Q: The target is histidyl-tRNA synthetase from Flavobacteriales.

Target sequence: MKYTRLTKEQFEELHPEFTNFLATQSIDKAEWDKIKVEKPEVAEQELDVFSDLIWEGVLSKAEYLEHFSKNHIFLFQAFDTYVQSIVLKTLVTDVDFLTKEGLQWLSDNMFTETIEMKVGKKVFTEERNASVFALIQQGAFLSDGQLFKQINSIIES

Starting minibinder: QKTKYRVKVYRFNGNLAVRLRGDDGDEVPIPLSAAADDDDDDDDPKYSLTFEAKNDSEARLAAAISVYIFEVRTSQ

The predicted pose of the binder on its target:
Amino acid sequence: MKYTRLTKEQFEELHPEFTNFLATQSIDKAEWDKIKVEKPEVAEQELDVFSDLIWEGVLSKAEYLEHFSKNHIFLFQAFDTYVQSIVLKTLVTDVDFLTKEGLQWLSDNMFTETIEMKVGKKVFTEERNASVFALIQQGAFLSDGQLFKQINSIIES
Amino acid sequence: QKTKYRVKVYRFNGNLAVRLRGDDGDEVPIPLSAAADDDDDDDDPKYSLTFEAKNDSEARLAAAISVYIFEVRTSQ
Repeated sequence: MKYTRLTKEQFEELHPEFTNFLATQSIDKAEWDKIKVEKPEVAEQELDVFSDLIWEGVLSKAEYLEHFSKNHIFLFQAFDTYVQSIVLKTLVTDVDFLTKEGLQWLSDNMFTETIEMKVGKKVFTEERNASVFALIQQGAFLSDGQLFKQINSIIES
Repeated sequence: QKTKYRVKVYRFNGNLAVRLRGDDGDEVPIPLSAAADDDDDDDDPKYSLTFEAKNDSEARLAAAISVYIFEVRTSQ
């Protein structure tokens, strides 16, 4: 399997989707119940394939990711062949981006000399979705990219 | 060895917000928490799930699935 197996709770949440997945293979509930008993290795394979399909859907829709720490914010936009990054670092002590107050301070001070901003680009050396998956494993969260878009529109103007 | 995590996903004023909390109560930073002081007032759709994971890395992966589920179900 390419990614990770879904948790039990996620399979329960995605049960209608899993039922549709089996139906595309002409497997109804009765046949699935039979497979689980008589062919458990096939049943495990179905769970793995479904998990990878869900992950491919998640990762293919993932365009923006963000990672916050006390002193740094990493903003990502993932394209087909590369990721563009914007890194914000506070140069002022007593600011903590992991707090509401720190984020409000950032909103008020983002384009001042108290914030160091660096832009980067990295071409993927592996498949795009594998690279995005690794970012999530390293601490990134999916986002709608509002902060990235705001900063990028100013940089490009 | 697994611990419990709780993920909440919701949308406030068009902004996606995600909270992930482990057994010790520590919150993972959420980039869209501009909706600042909302507790569970129910003006917007929400999704939550309690699940077990081995560590924060596995929990973040699970949270990404929850975001996907929320988006797919609220766009219908």

A: All structures and binding effects here are computer predictions, not measurements.

Q: What do Leu61Ala and Tyr68Phe do in the binder's helix?

A: They are predicted to weaken binding. Leu61 lies against the target's Trp55, Phe133, Ile136 and Gln137, whereas alanine reaches only Trp55. Phenylalanine keeps tyrosine's contacts, so lost hydrophobic burial at 61 is the likelier cause.

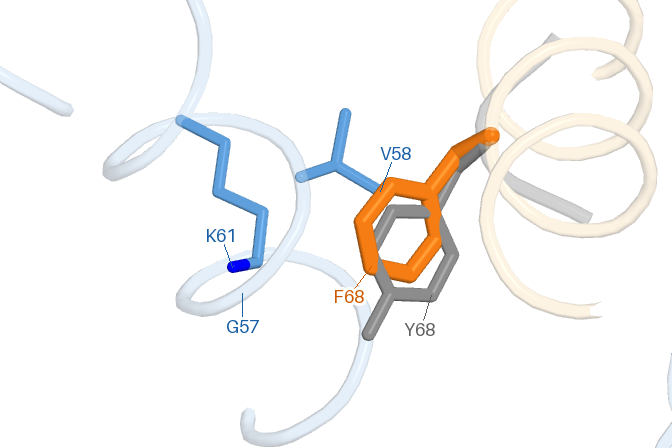
Tyr68Phe beside the target's Gly57, Val58 and Lys61, with the old side chain gray, the new orange and target residues blue. Throughout, dashed lines are the polar contacts of just the one model drawn; only those that persist from model to model count as bonds in the text.

Q: And Tyr68Thr with Val72Met, in the same helix?

A: Predicted affinity falls sharply, and no reliable pose emerges. Threonine probably cannot cover the target's Gly57, Val58 and Lys61 as the ring does; Val72 only grazes that lysine.

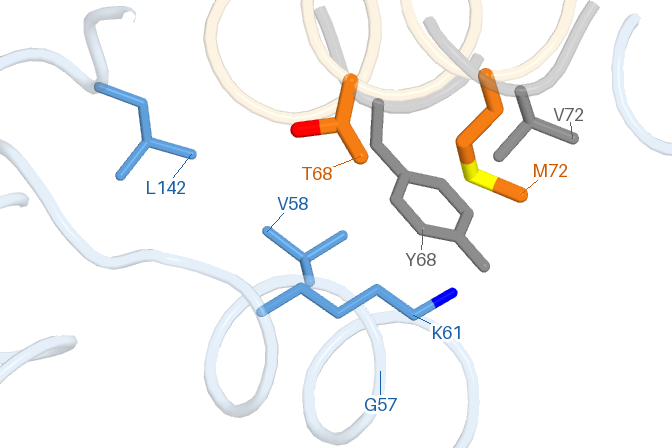
Tyr68Thr and Val72Met near the target's Gly57, Val58 and Lys61.

Q: What about Phe51Leu, in the third strand, with Leu61Phe?

A: The modelled interface deteriorates. Phenylalanine at 61 keeps leucine's partners, but the smaller Leu51 nearly loses the target's Glu9, which may explain the decline.

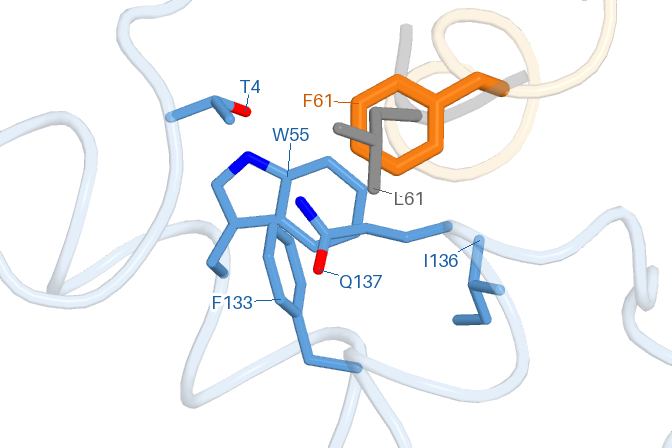
Leu61Phe with the target's Trp55, Phe133, Ile136 and Gln137.

Q: How do the strand mutations Leu20Glu and Glu52Phe fare?

A: They are predicted to be strongly deleterious, leaving the pose uncertain. Leu20 only brushes the target's Phe141, and Glu52 its Thr7 and Glu9, so contacts explain little.

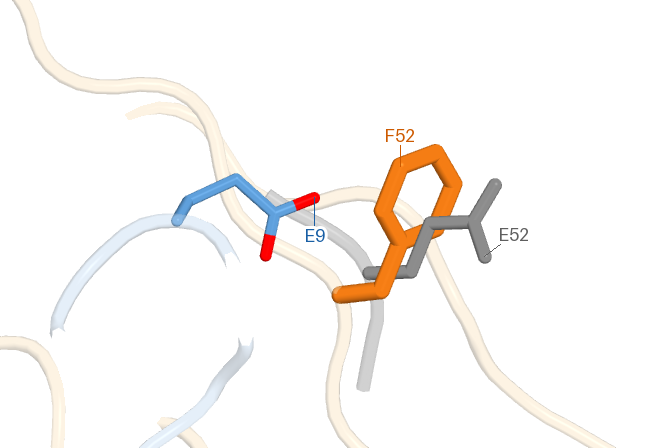
Glu52Phe, overlaid on the parent's pose, near the target's Glu9.

Q: Suppose Leu20Thr accompanies Ser57Ala, in the helix?

A: Predicted binding weakens greatly, with no dependable pose. Alanine cannot make Ser57's hydrogen bond to the target's Gln137 backbone. Both polar replacements of Leu20 might also disturb the binder's fold.

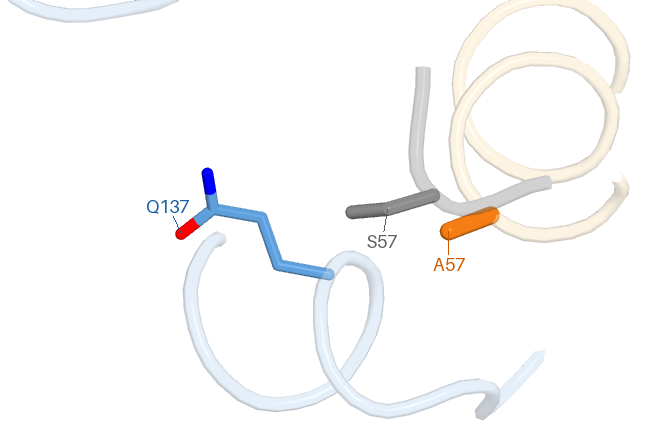
Ser57Ala beside the target's Gln137.

Q: What happens with Pro31Glu, in a loop, and Arg60Leu, in the helix?

A: Predicted affinity falls. Pro31 nestles against the target's Glu66, Phe68 and Phe141, while glutamate, perhaps repelled by Glu66, holds no lasting contact. Leu60 keeps arginine's contact with the target's Gly139 but loses Phe141.

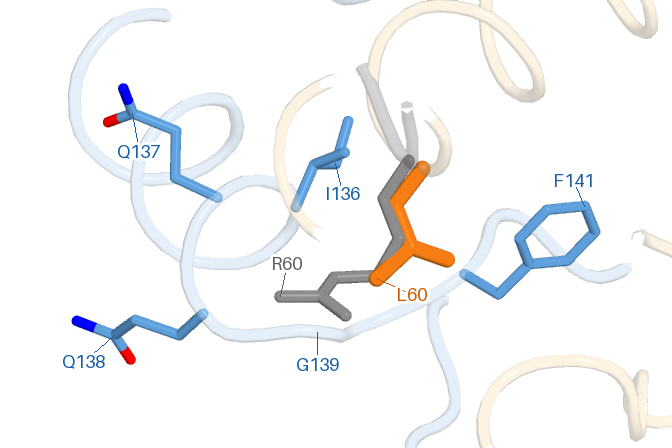
Arg60Leu near the target's Gly139 and Phe141.

Q: And the helix pair Ala63Ile and Tyr68Asn?

A: The modelled interface deteriorates severely, and the binder's placement becomes unreliable. Ala63 hardly reaches the target's Phe141. Isoleucine might crowd that spot, while asparagine removes the ring covering the target's Val58.

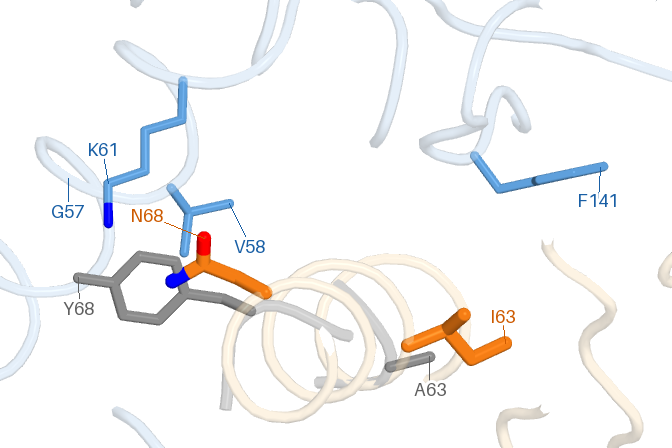
Tyr68Asn and Ala63Ile near the target's Gly57, Val58, Lys61 and Phe141.

Q: What do Arg60His and Val72Thr do in the helix?

A: They are predicted to strengthen binding greatly, and this mutant becomes the parent sequence. Histidine keeps the target's Gly139 and Phe141 and adds Ile136, while Thr72 makes no persistent contact. Elsewhere, binder Arg11 gains a salt bridge to target Asp144, and binder Val18 meets target Phe141. Neither mutation can be credited alone.

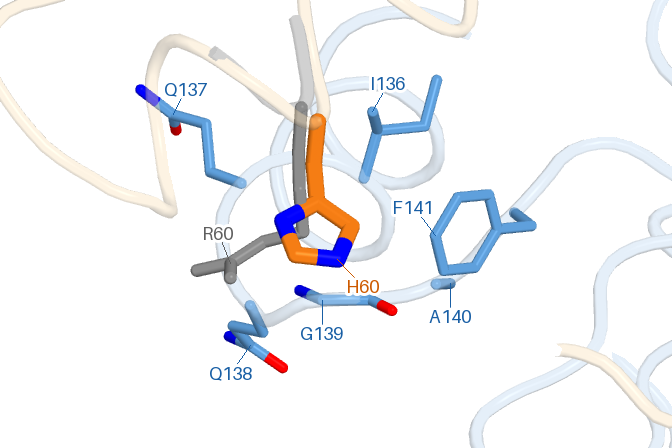
Arg60His with the target's Ile136, Gly139 and Phe141.

Q: How about Leu16Lys, in the second strand, with Leu61Trp?

A: Predicted affinity drops steeply, without a trustworthy pose. Leu16 rests on the target's Ser143 and Asp144, with a backbone hydrogen bond to the latter. Lysine may unsettle this, or tryptophan may overfill the space by the target's Trp55.

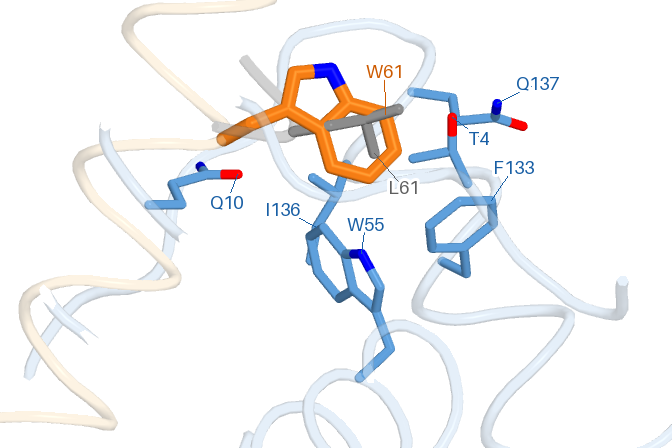
Leu61Trp among the target's Trp55, Phe133, Ile136 and Gln137.

Q: What follows from Leu32Ser in the loop, plus His60Arg and Ala64Leu in the helix?

A: The modelled interface improves, and all three carry forward into the parent sequence. Ser32 trades leucine's contacts with the target's Phe68, Leu103 and Leu147 for Glu66, Phe141 and a hydrogen bond to the Leu142 backbone. Binder Pro31 gains a backbone hydrogen bond with target Phe68. Leu64 adds the target's Phe141 to alanine's Trp55, Ile136 and Leu142, plausibly filling that hydrophobic patch better. The restored Arg60 keeps only Phe141.

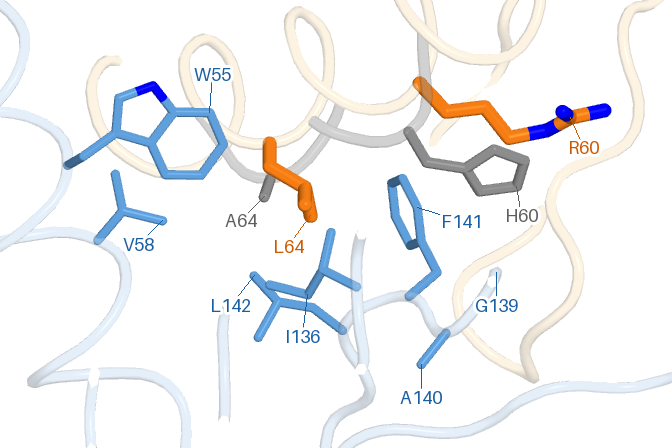
Ala64Leu and His60Arg with the target's Trp55, Ile136, Phe141 and Leu142.

Q: And Pro31Phe and Ser33Asn in the loop, with Glu52Leu?

A: The mutant is predicted to be highly deleterious. Phe31 touches the target's Leu142 but gives up His67, Phe141 and the Phe68 backbone bond. Asn33 loses serine's hydrogen bonds to the target's Glu66. Position 52 stays peripheral, which points to the loop.

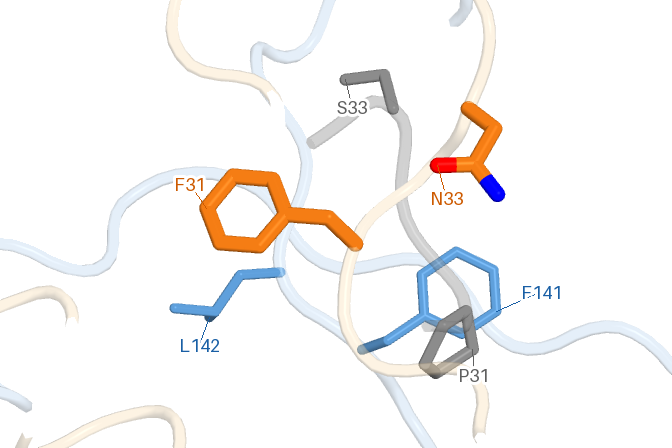
Pro31Phe and Ser33Asn near the target's Phe141 and Leu142, with the parent overlaid on the new pose.

Q: What about Ser33Thr with Leu61Pro?

A: Predicted binding weakens drastically, and no convincing pose remains. Proline probably distorts the helix where Leu61 meets the target's Trp55, so threonine's own effect is unclear.

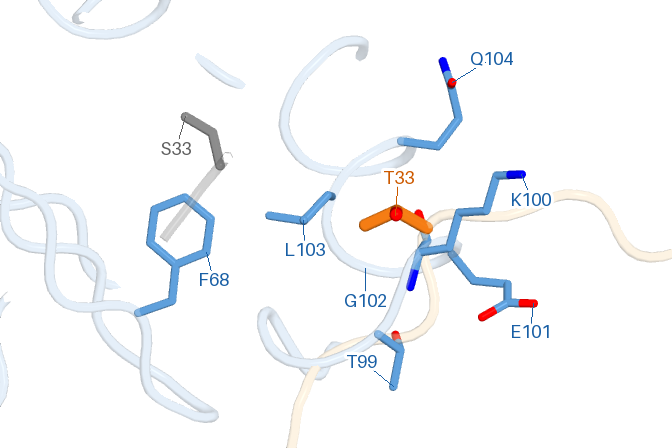
Ser33Thr, overlaid on the parent's pose, near the target's Phe68 and Leu103.

Q: And Ser33Leu with Ala63Tyr?

A: Predicted affinity falls far. Leu33 loses the hydrogen bonds to the target's Glu66. Ala63 sits against the target's Phe141, yet tyrosine only skims it, suggesting too little room for a ring.

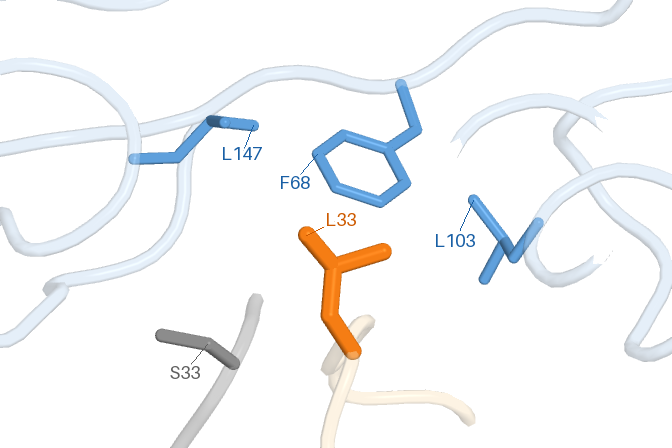
Ser33Leu near the target's Phe68, Leu103 and Leu147, with the parent overlaid on the new pose.

Q: How do Pro31Ser and Leu64Gln compare with the parent sequence?

A: They are predicted to be deleterious. Gln64 keeps leucine's partners and adds hydrogen bonds to the backbone of the target's Ala140 and Leu142, though burying an amide may be costly. Ser31 loses proline's packing and its backbone bond to the target's Phe68.

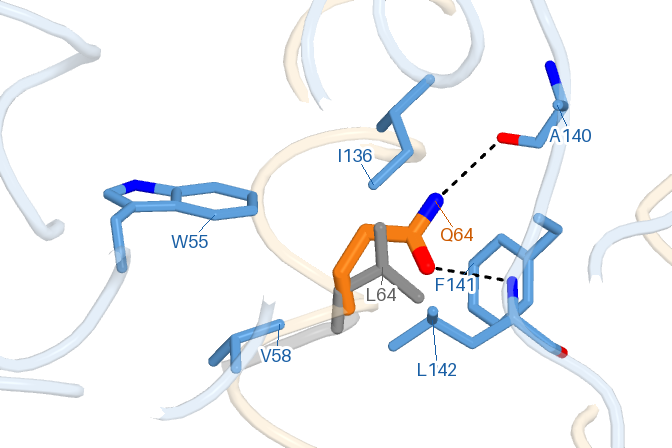
Leu64Gln with the target's Trp55, Ile136, Ala140, Phe141 and Leu142.

Q: What of Leu49Phe and Phe51Val in the third strand, with Val67Ile in the helix?

A: The modelled interface deteriorates markedly, and the binder shifts. Leu49 and Phe51 together cover the target's Thr7, Glu9 and Glu13, and Val67 grazes its Leu142. No replacement holds a stable contact, suggesting that shape matters as well as hydrophobicity.

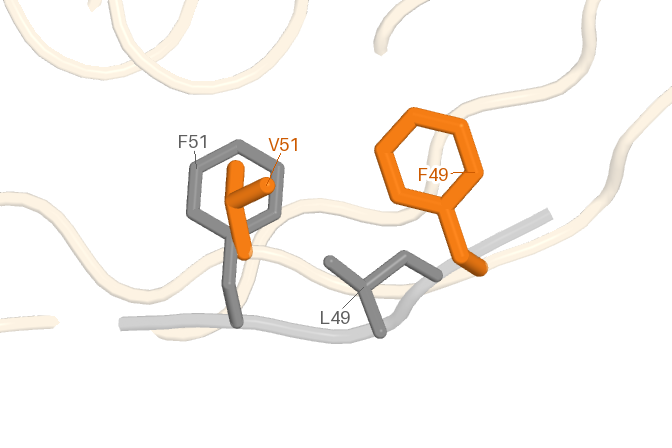
Leu49Phe and Phe51Val, with the parent overlaid on the new pose and no target residue close enough to draw.

Q: And Asn15His in the second strand, with Leu64Lys and Ile69Thr in the helix?

A: They are predicted to weaken binding severely, leaving the pose unresolved. Asn15 hydrogen-bonds to the target's Gln146, and Ile69 contacts its Leu14. Either could matter, as could putting lysine's charge into the hydrophobic patch around the target's Trp55.

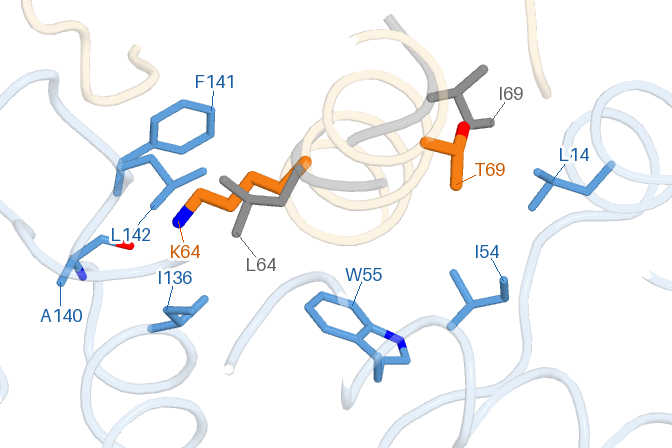
Leu64Lys and Ile69Thr, overlaid on the parent's pose, near the target's Leu14, Trp55 and Ile136.

Q: What do Ile30Met and Pro31Met in the loop do, alongside Ala62Ser in the helix?

A: Predicted affinity falls substantially. Both methionines scarcely reach the target's Phe141, which isoleucine and proline lie against, and the backbone bond to its Phe68 disappears. Ser62 keeps alanine's backbone bond to the target's Gln10, so a loosened loop is the likelier cause.

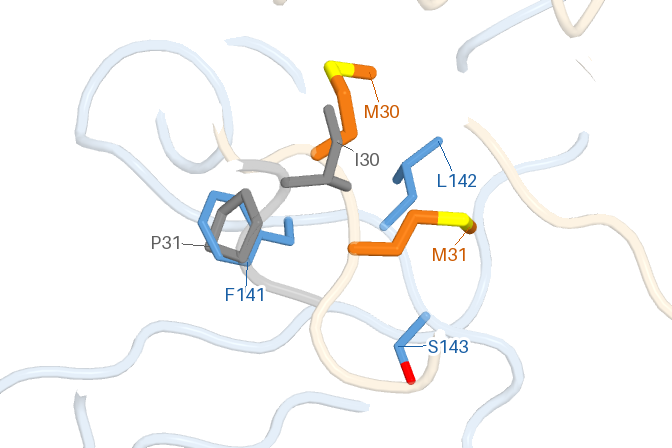
Pro31Met and Ile30Met near the target's Phe141, Leu142 and Ser143, with the parent overlaid on the new pose.

Q: Which design is best overall?

A: The one carrying Leu32Ser, Ala64Leu and Val72Thr. It has a confidently modelled interface and is predicted to bind far more strongly than the start.

Final sequence: QKTKYRVKVYRFNGNLAVRLRGDDGDEVPIPSSAAADDDDDDDDPKYSLTFEAKNDSEARLAALISVYIFETRTSQ

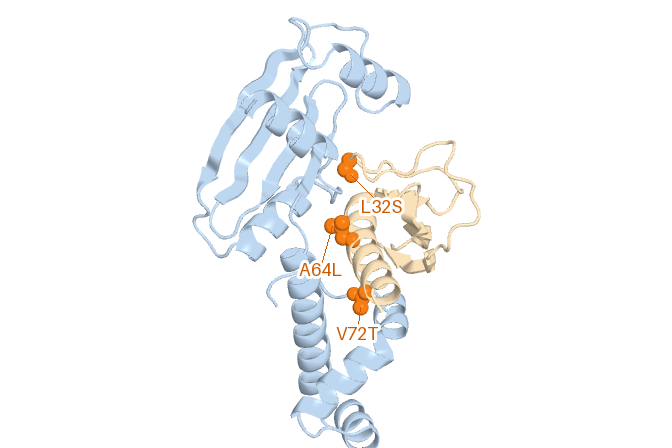
The final complex, with the target pale blue, the binder pale orange and side chains differing from the start as orange spheres.

Q: What does this target want from a binder?

A: The predictions favor a hydrophobic helix face, with Leu61, Leu64 and Ile65 around the target's Trp55 and Tyr68 over its Val58. They also favor a compact loop, with Ile30 and Pro31 against the target's Phe141, and Ser32 and Ser33 hydrogen-bonding to its Leu142 and Glu66. Binder Leu49 and Phe51 cover target Glu9, while binder Arg11, Asn15 and Arg73 supply polar links to target Asp144, Gln146 and Glu13.

Since mutations always come in groups, individual preferences are inferred. The predictions argue against replacing binder Pro31, Ser33 or Leu61, against polar residues at 20 or 64, against bulk at 63, and against losing the ring at 51 or 68.